# Designing a nanobody against a Chloroflexota phage protein

The target is a phage protein from Chloroflexota, or possibly one domain of it: MSDQLDETLKEKYKDISFDRFVKQWQYDAVSSAGVVHSSITMLVNMIENEEDIDLEEIKTILEIALQSNENTIKKIRFAAKFIEDQTLAKDS

The starting nanobody is: QVQLQESGGGLVQAGGSLRLSCAASGNILLFMPRGWYRQAPGKEREFVAGITVAGRADYADSVKGRFTISRDNAKNTVYLQMNSLKPEDTAVYYCAVSRRYRGRLSGSVDYWGQGTQVTVSS

Predicted starting complex, target first:
């Protein structure tokens, strides 16, 4: 059920004003996307420095990146629903 | 912007315990091996313990069984639990990061913290 909103995000943004939501959401989403970017940067650095690559370390880096990417997607879905609810309320 | 911030040092009696923390700013440091070195007055800086992102730990022989290094990736923080402290453990303890992934912070250290004093009295 991809349309279900994350409960942690519902609590985080409970009773938030639109202006505060925009600022806080942008910070939160950029932060989790930044972890994905940094994971790729580190893997490229390992290759460029000719490291003997331990597969367990690579796996851990990728697992952290995957979780952070999932968190970013959840935040995007939350914002889409938040905006949709704002639009429906205005059209009423 | 790369910073390492140590905390948890202090004065303790022999046989006591201390827990050091090393918080890192910057997402790239999350993925790099991190550890601890120490420097006693008049001595060279020496390796104490290191840990990789996957949690593989390594220790200097002088601290094995007494010190435990651990890592909380969610907080981007590395801890050093120091038990059964001896006066010879007295030193400034430095958090260190290396981009090299093998051995005891493999190769040269890339970033150092400011250090935190640990003093063990007899």
């Amino acid at each position: 059920m991809s349309d279900q909103l994350d409960e942690t995000l519902k609590e985080k943004y409970k009773d938030i004003s639109f202006d505060r939501f925009v600022k806080q959401w942008q910070y939160d989403a950029v932060s989790s996307a930044g972890v994905v970017h940094s994971s790729i940067t580190m893997l490229v650095n390992m290759i460029e420095n000719e490291e003997d690559i331990d597969l367990e370390e690579i796996k851990t880096i990728l697992e952290i990146a995957l979780q952070s990417n999932e968190n970013t997607i959840k935040k995007i879905r939350f914002a889409a629903k938040f905006i949709e609810d704002q639009t429906l309320a205005k059209d009423s | 912007q790369v910073q390492l911030q140590e905390s948890g040092g202090g004065l303790v009696q022999a046989g006591g315990s201390l827990r050091l923390s090393c918080a890192a700013s910057g997402n790239i440091l999350l993925f790099m091996p991190r550890g601890w070195y120490r420097q006693a007055p008049g001595k060279e800086r020496e390796f104490v313990a290191g840990i990789t992102v996957a949690g593989r730990a390594d220790y200097a022989d002088s601290v094995k069984g007494r010190f435990t290094i651990s890592r909380d990736n969610a907080k981007n923080t590395v801890y050093l639990q120091m038990n059964s402290l001896k006066p010879e453990d007295t030193a400034v303890y430095y958090c260190a990061v290396s981009r090299r992934y093998r051995g005891r912070l493999s190769g040269s250290v890339d970033y150092w913290g400011q250090g935190t004093q640990v003093t063990v009295s007899s």

Every structure and binding outcome here is predicted by computation, and none has been measured.

## CDR1 and CDR2 against the target's helices

The first step, I28→V + F31→M, gives a poorer predicted binder than the starting design. Both mutations lie in the nanobody's CDR1 loop. I28 only grazes the target's S38 and M42, but F31 nestles among target residues V35, S38, S39, M42, I61 and I64. A flexible methionine may fill this largely hydrophobic patch less well than a ring, though the variant has no reliable pose in which to check. The starting design remains the parent, the best design so far and the base for the next step.

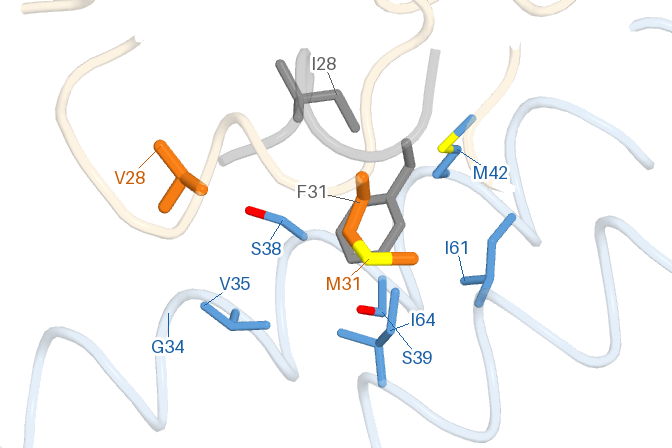
I28→V + F31→M near target residues V35, S38, M42, I61 and I64, with old side chains gray, new ones orange and the target's residues blue. The close-ups each come from a single predicted structure, whose polar contacts are dashed; the discussion ignores those that don't recur across predictions.

F31→K + T52→N makes a far poorer predicted binder and is dropped. In the parent, T52 of CDR2 rests against the target's E57 and hydrogen-bonds to it. The variant cannot be placed with confidence. Putting a charged lysine into F31's greasy patch is probably costly, but the asparagine may share the blame.

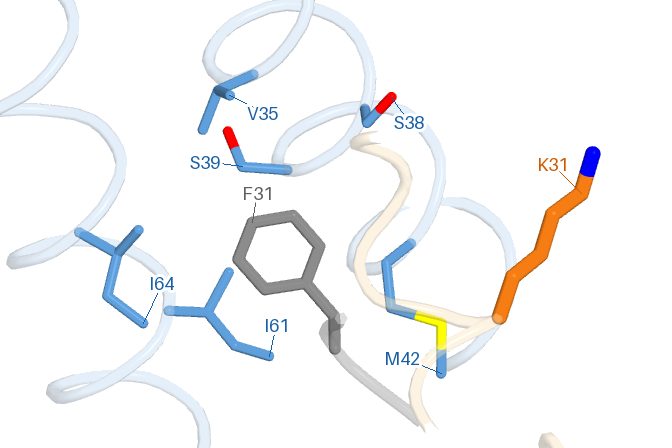
F31→K, laid onto the parent's pose, among target residues V35, M42, I61 and I64.

With F31→Y + T52→R, predicted binding is about unchanged. The nanobody shifts: Y31 keeps only the target's I64 from the old patch, and R52 forms a salt bridge with the target's D54 in place of threonine's bond to E57. The binder's I28 now meets target G34, and its P33 and R99 meet target M42. Meanwhile N27 leaves target V35, and Y101 leaves target M42 and M46. Gains and losses seem to cancel, and the parent stays.

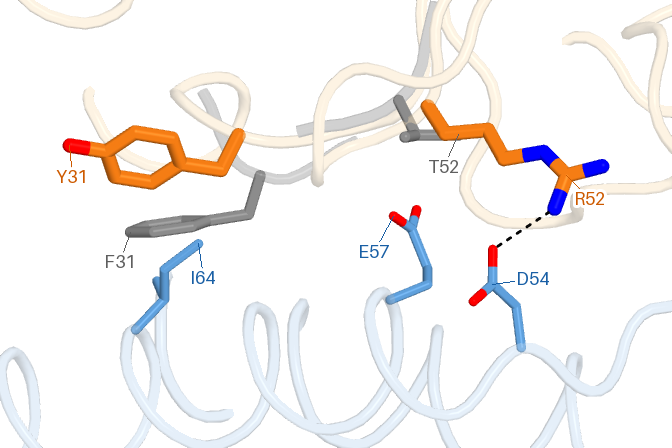
F31→Y + T52→R with target residues D54, E57 and I64, the parent laid onto the new pose.

## The aromatic contacts and their neighbors

I28→V + Y101→N is a poorer predicted binder than the parent. Y101, in CDR3, normally lies against the target's M42, M46 and E57, and methionines make good partners for an aromatic ring. No dependable pose emerges for the variant. Asparagine is plausibly too small and polar to replace that ring, although the effect of I28→V cannot be separated out.

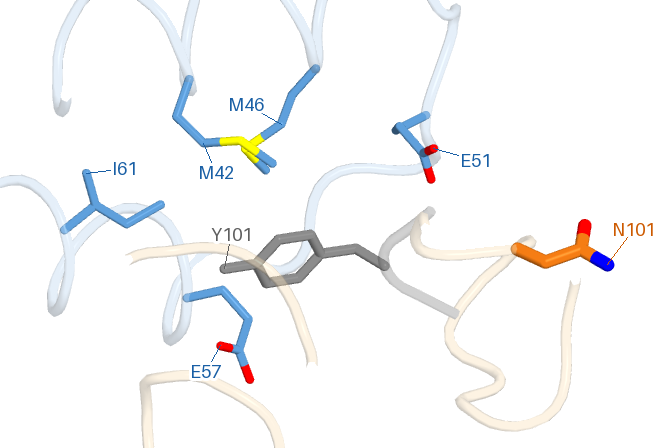
Y101→N, laid onto the parent's pose, beside target residues M42, M46 and E57.

Next comes F31→L + Y101→K, also a poorer predicted binder. The pair removes the rings that share the target's M42, and the model no longer settles on a binding position. Leucine is hydrophobic and lysine could in principle pair with the target's E57, but neither offers a broad, flat face.

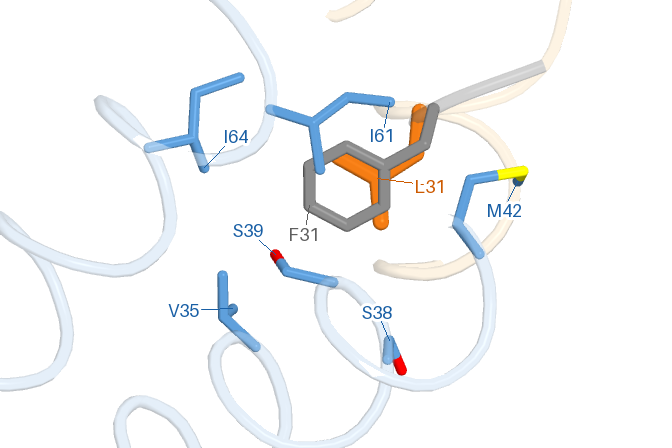
F31→L among target residues V35, S38, S39, M42, I61 and I64.

N27→S + F31→Y yields a poorer predicted binder. The parent's N27, in CDR1, leans on the target's G34 and V35, which a shorter serine may struggle to reach. Tyrosine adds a hydroxyl that may sit awkwardly in F31's patch. The pose is uncertain this time, so the earlier tolerance of Y31 may have depended on its partner mutation.

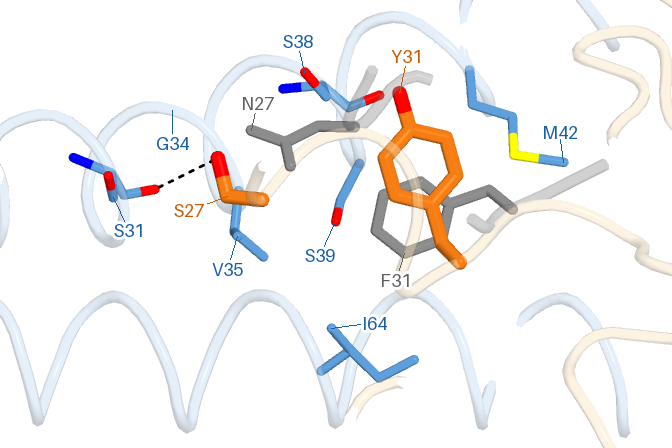
N27→S + F31→Y near target residues S31, G34, V35, M42 and I64.

Combining N27→I + T52→K also produces a poorer predicted binder. It replaces the side chains that touch the target's G34 and V35 and bond to its E57, and leaves no trustworthy pose. Lysine near glutamate sounds attractive, but opposite charges help most when the geometry lets them meet, and lysine is much longer than threonine.

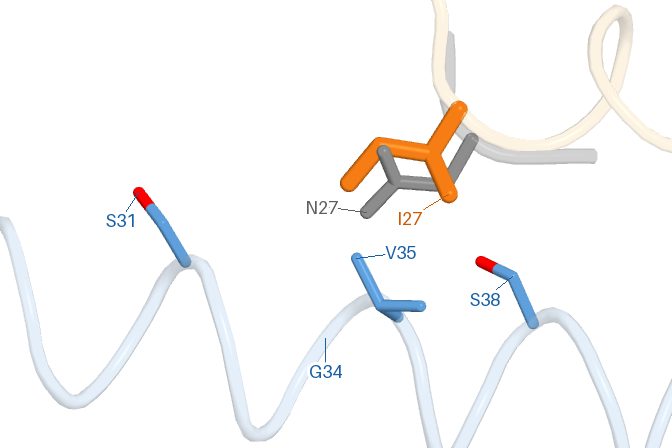
N27→I beside target residues S31, G34, V35 and S38.

After R100→Y + Y101→F, the nanobody is a poorer predicted binder. In the parent, R100 of CDR3 only brushes the target's E51. Phenylalanine preserves the ring at 101, yet the variant's placement is unresolved. The missing hydroxyl could matter, as could the loss of a positive charge beside an acidic target loop.

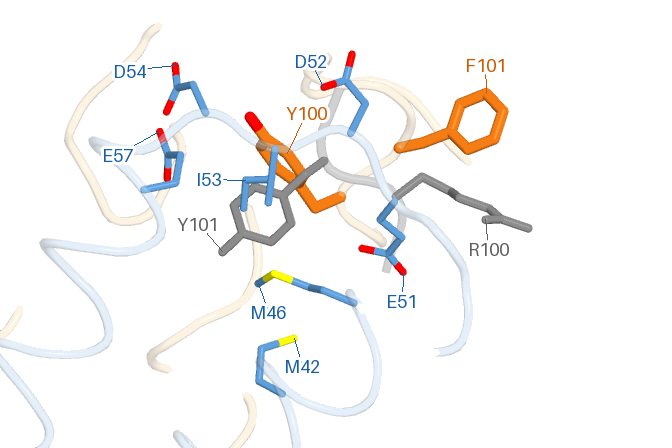
R100→Y + Y101→F with target residues M42, M46, E51, D52, D54 and E57.

T52→Y + R100→T likewise comes out as a poorer predicted binder. A bulky tyrosine may be unable to reproduce threonine's close hydrogen bond to the target's E57, and the arginine near the target's E51 is again gone. Without a credible pose, both explanations remain guesses.

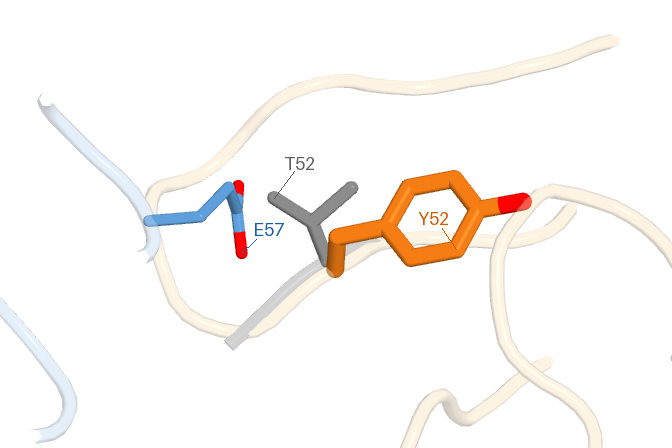
T52→Y next to the target's E57.

F31→M + Y101→V gives a poorer predicted binder, so the starting design is still the parent. Both replacements are hydrophobic, but no convincing complex forms. Greasiness alone appears insufficient for the surface around the target's M42, where the size and shape of the original rings may count.

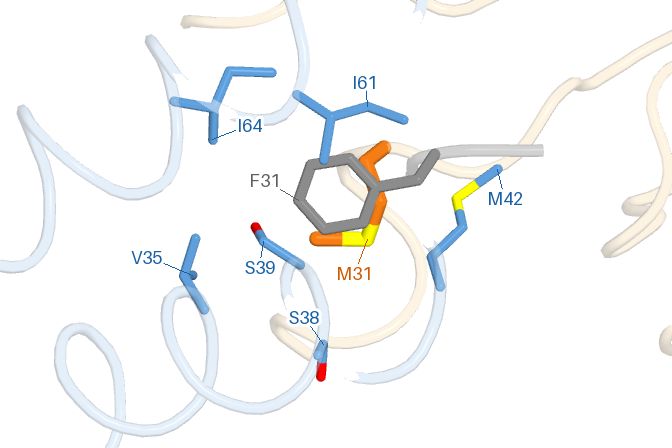
F31→M among target residues V35, M42, I61 and I64.

## Around the rim of the site

N27→L + R102→S is a poorer predicted binder. L27 touches the target's G34 and V35 just as asparagine did. In CDR3, however, R102's salt bridge to the target's D52 gives way to a glancing contact from serine, and the binder's R56 also loses its salt bridge to target D54. The lost charge pairs look like the likelier cause.

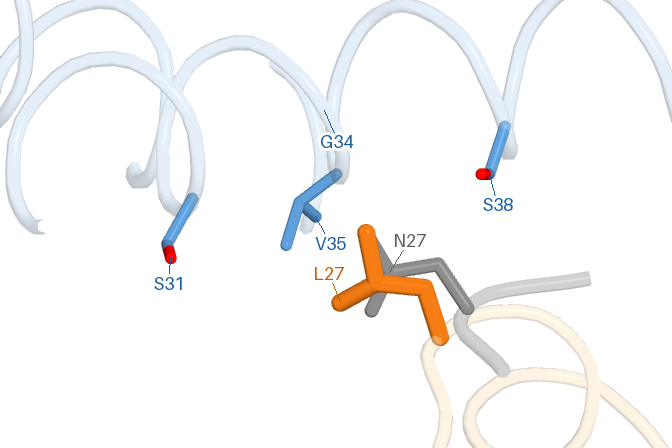
N27→L beside target residues S31, G34, V35 and S38.

L29→A + R99→W makes a better predicted binder and becomes the new parent. Where R99 of CDR3 hardly reached the target's M42 and N45, W99 presses against both and adds a backbone hydrogen bond to N45. Position 29, in CDR1, has no lasting target contact before or after. The binder's M32 loses target M42 and its V53 loses target T60, but the broad indole ring probably more than compensates. Since the mutations arrive together, A29 may also contribute.

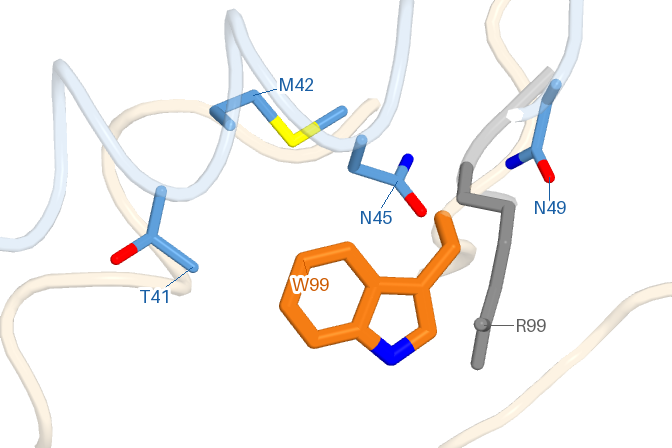
R99→W with target residues T41, M42, N45 and N49.

## The target's E57 and the surrounding helix faces

Made on this new parent, T52→S + V109→A is a far poorer predicted binder and is discarded. V109, in CDR3, has no steady hold on the target, while T52 still bonds to the target's E57. Serine keeps the hydroxyl, yet the variant has no reliable pose. Threonine's methyl group may help orient the bond, or V109 may support the shape of CDR3; the contacts alone do not explain so large a drop.

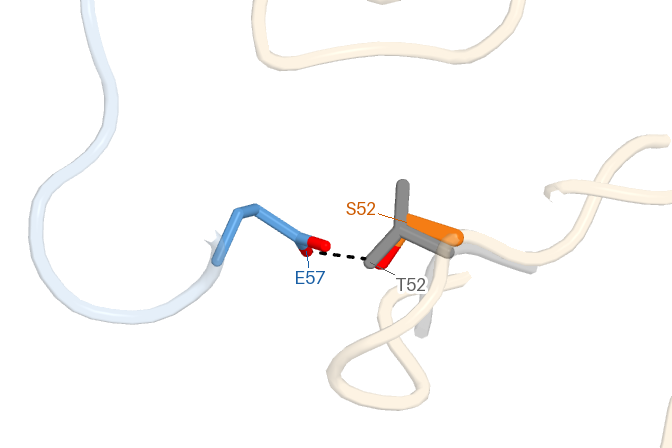
T52→S next to the target's E57.

With N27→H + R56→H, the design is a better predicted binder, and both mutations carry forward. In the parent, N27 touches the target's G34 and V35 and hydrogen-bonds to the backbone of target S31. H27 lies against all of these, with hydrogen bonds to S31 and the backbone of V35.

In CDR2, R56 is by now salt-bridged to the target's E57. H56 replaces that with a hydrogen bond and also rests on target E56. The binder's V53 regains target T60, while Y101 loses contact with target I53 and a backbone hydrogen bond to target E51. Histidine may suit these sites because its compact ring can both pack and hydrogen-bond, though neither mutation is tested alone.

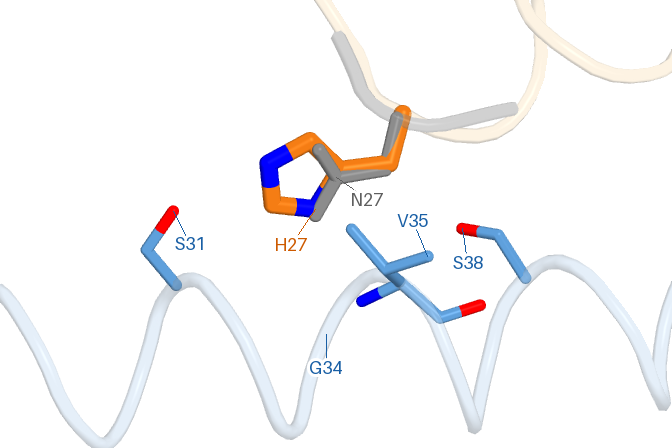
N27→H beside target residues S31, G34, V35 and S38.

L30→I + S106→R yields a better predicted binder and takes over as parent. I30, in CDR1, skims the target's V35 and I64 just as leucine did, and position 106 in CDR3 makes no stable contact with either side chain. The new contact is elsewhere, between the binder's framework residue N73 and target I64. The benefit may be indirect, through loop shape or added positive charge against an acidic target, but the contacts do not settle it.

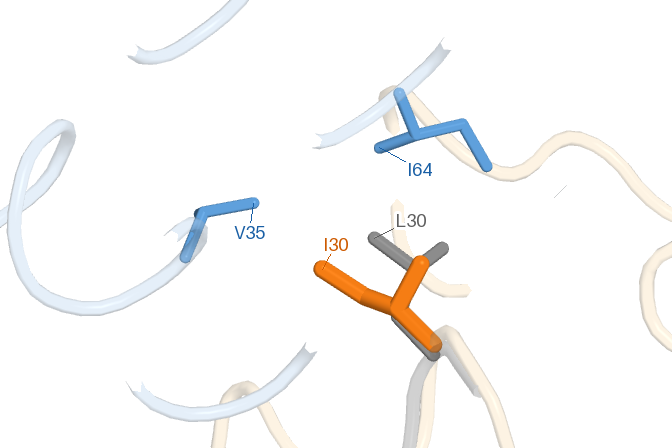
L30→I near target residues V35 and I64.

## CDR2 and CDR3 beside the acidic loop

T52→L + Y101→N turns the parent into a far poorer predicted binder. L52 still touches the target's E57, but its side chain cannot hydrogen-bond. N101 has no steady contact, giving up tyrosine's packing against target M42, M46 and E57 and its backbone hydrogen bond to target E50. The binder's F31 also slips off target V35. A new backbone bond from V53 to target E57 is apparently little compensation, and the parent is kept.

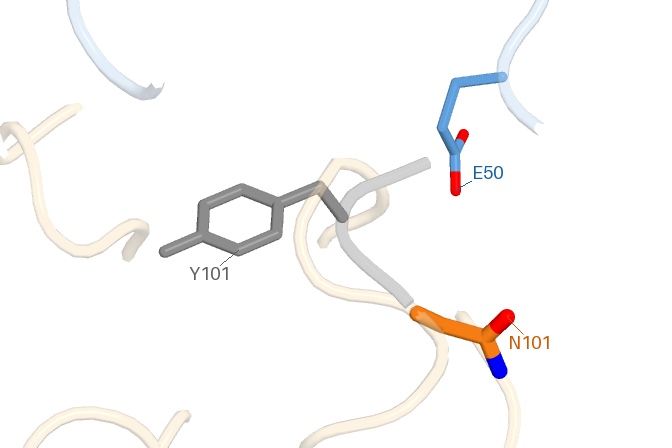
Y101→N with the target's E50, the parent laid onto the new pose.

H56→R + Y101→R is a poorer predicted binder and is not adopted. R56 trades histidine's contacts with target E56 and E57 for a salt bridge to target D54. R101 lies against the target's M46, E51 and E57, forms salt bridges with both glutamates, and makes backbone-mediated hydrogen bonds with target E51 and D52. However, tyrosine's contacts with target M42 and E50 disappear, as does the backbone bond from the binder's A54 to target E57. Exposed salt bridges compete with water, so they may be worth less than the close fit they replace.

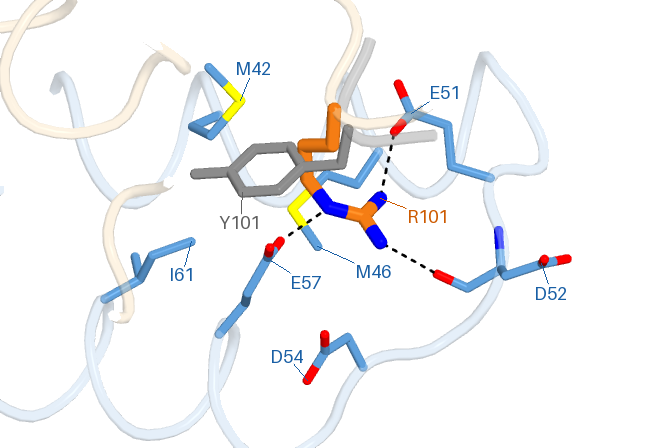
Y101→R among target residues M42, M46, E51, D52 and E57.

## The interface as a whole

The best design carries N27→H + L29→A + L30→I + R56→H + R99→W + S106→R. It is a far better predicted binder than the start, and its interface is modelled with confidence.

Its sequence is: QVQLQESGGGLVQAGGSLRLSCAASGHIAIFMPRGWYRQAPGKEREFVAGITVAGHADYADSVKGRFTISRDNAKNTVYLQMNSLKPEDTAVYYCAVSWRYRGRLRGSVDYWGQGTQVTVSS

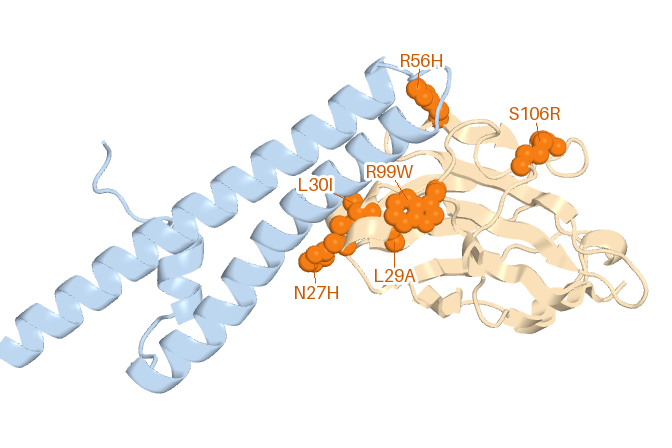
The whole final complex, with the target pale blue, the binder pale orange and side chains that differ from the start as orange spheres.

The predictions favor aromatic side chains around the target's M42. The binder's F31 covers the patch running from target V35 to I64, Y101 spans target M42, M46 and E57, and W99 covers target M42 and N45. The binder's I28, M32 and V53 add hydrophobic packing nearby, with framework N73 against target I64.

They also favor compact hydrogen-bonding groups around the target's E57, supplied by the binder's T52, H56 and the backbone of A54. At binder position 27, histidine offers a similar mix of packing and hydrogen bonding against target S31, G34 and V35.

The changes to avoid, by these predictions, are non-aromatic residues at binder position 31, replacements for Y101, and probably the loss of R102. T52 is best left alone too: only arginine breaks even there, alongside Y31 and in a shifted pose. Because every mutation comes with a partner, these preferences are inferences, but together they favor keeping the aromatic core and the hydrogen bonds to target E57 while adding well-fitting rings at the edges.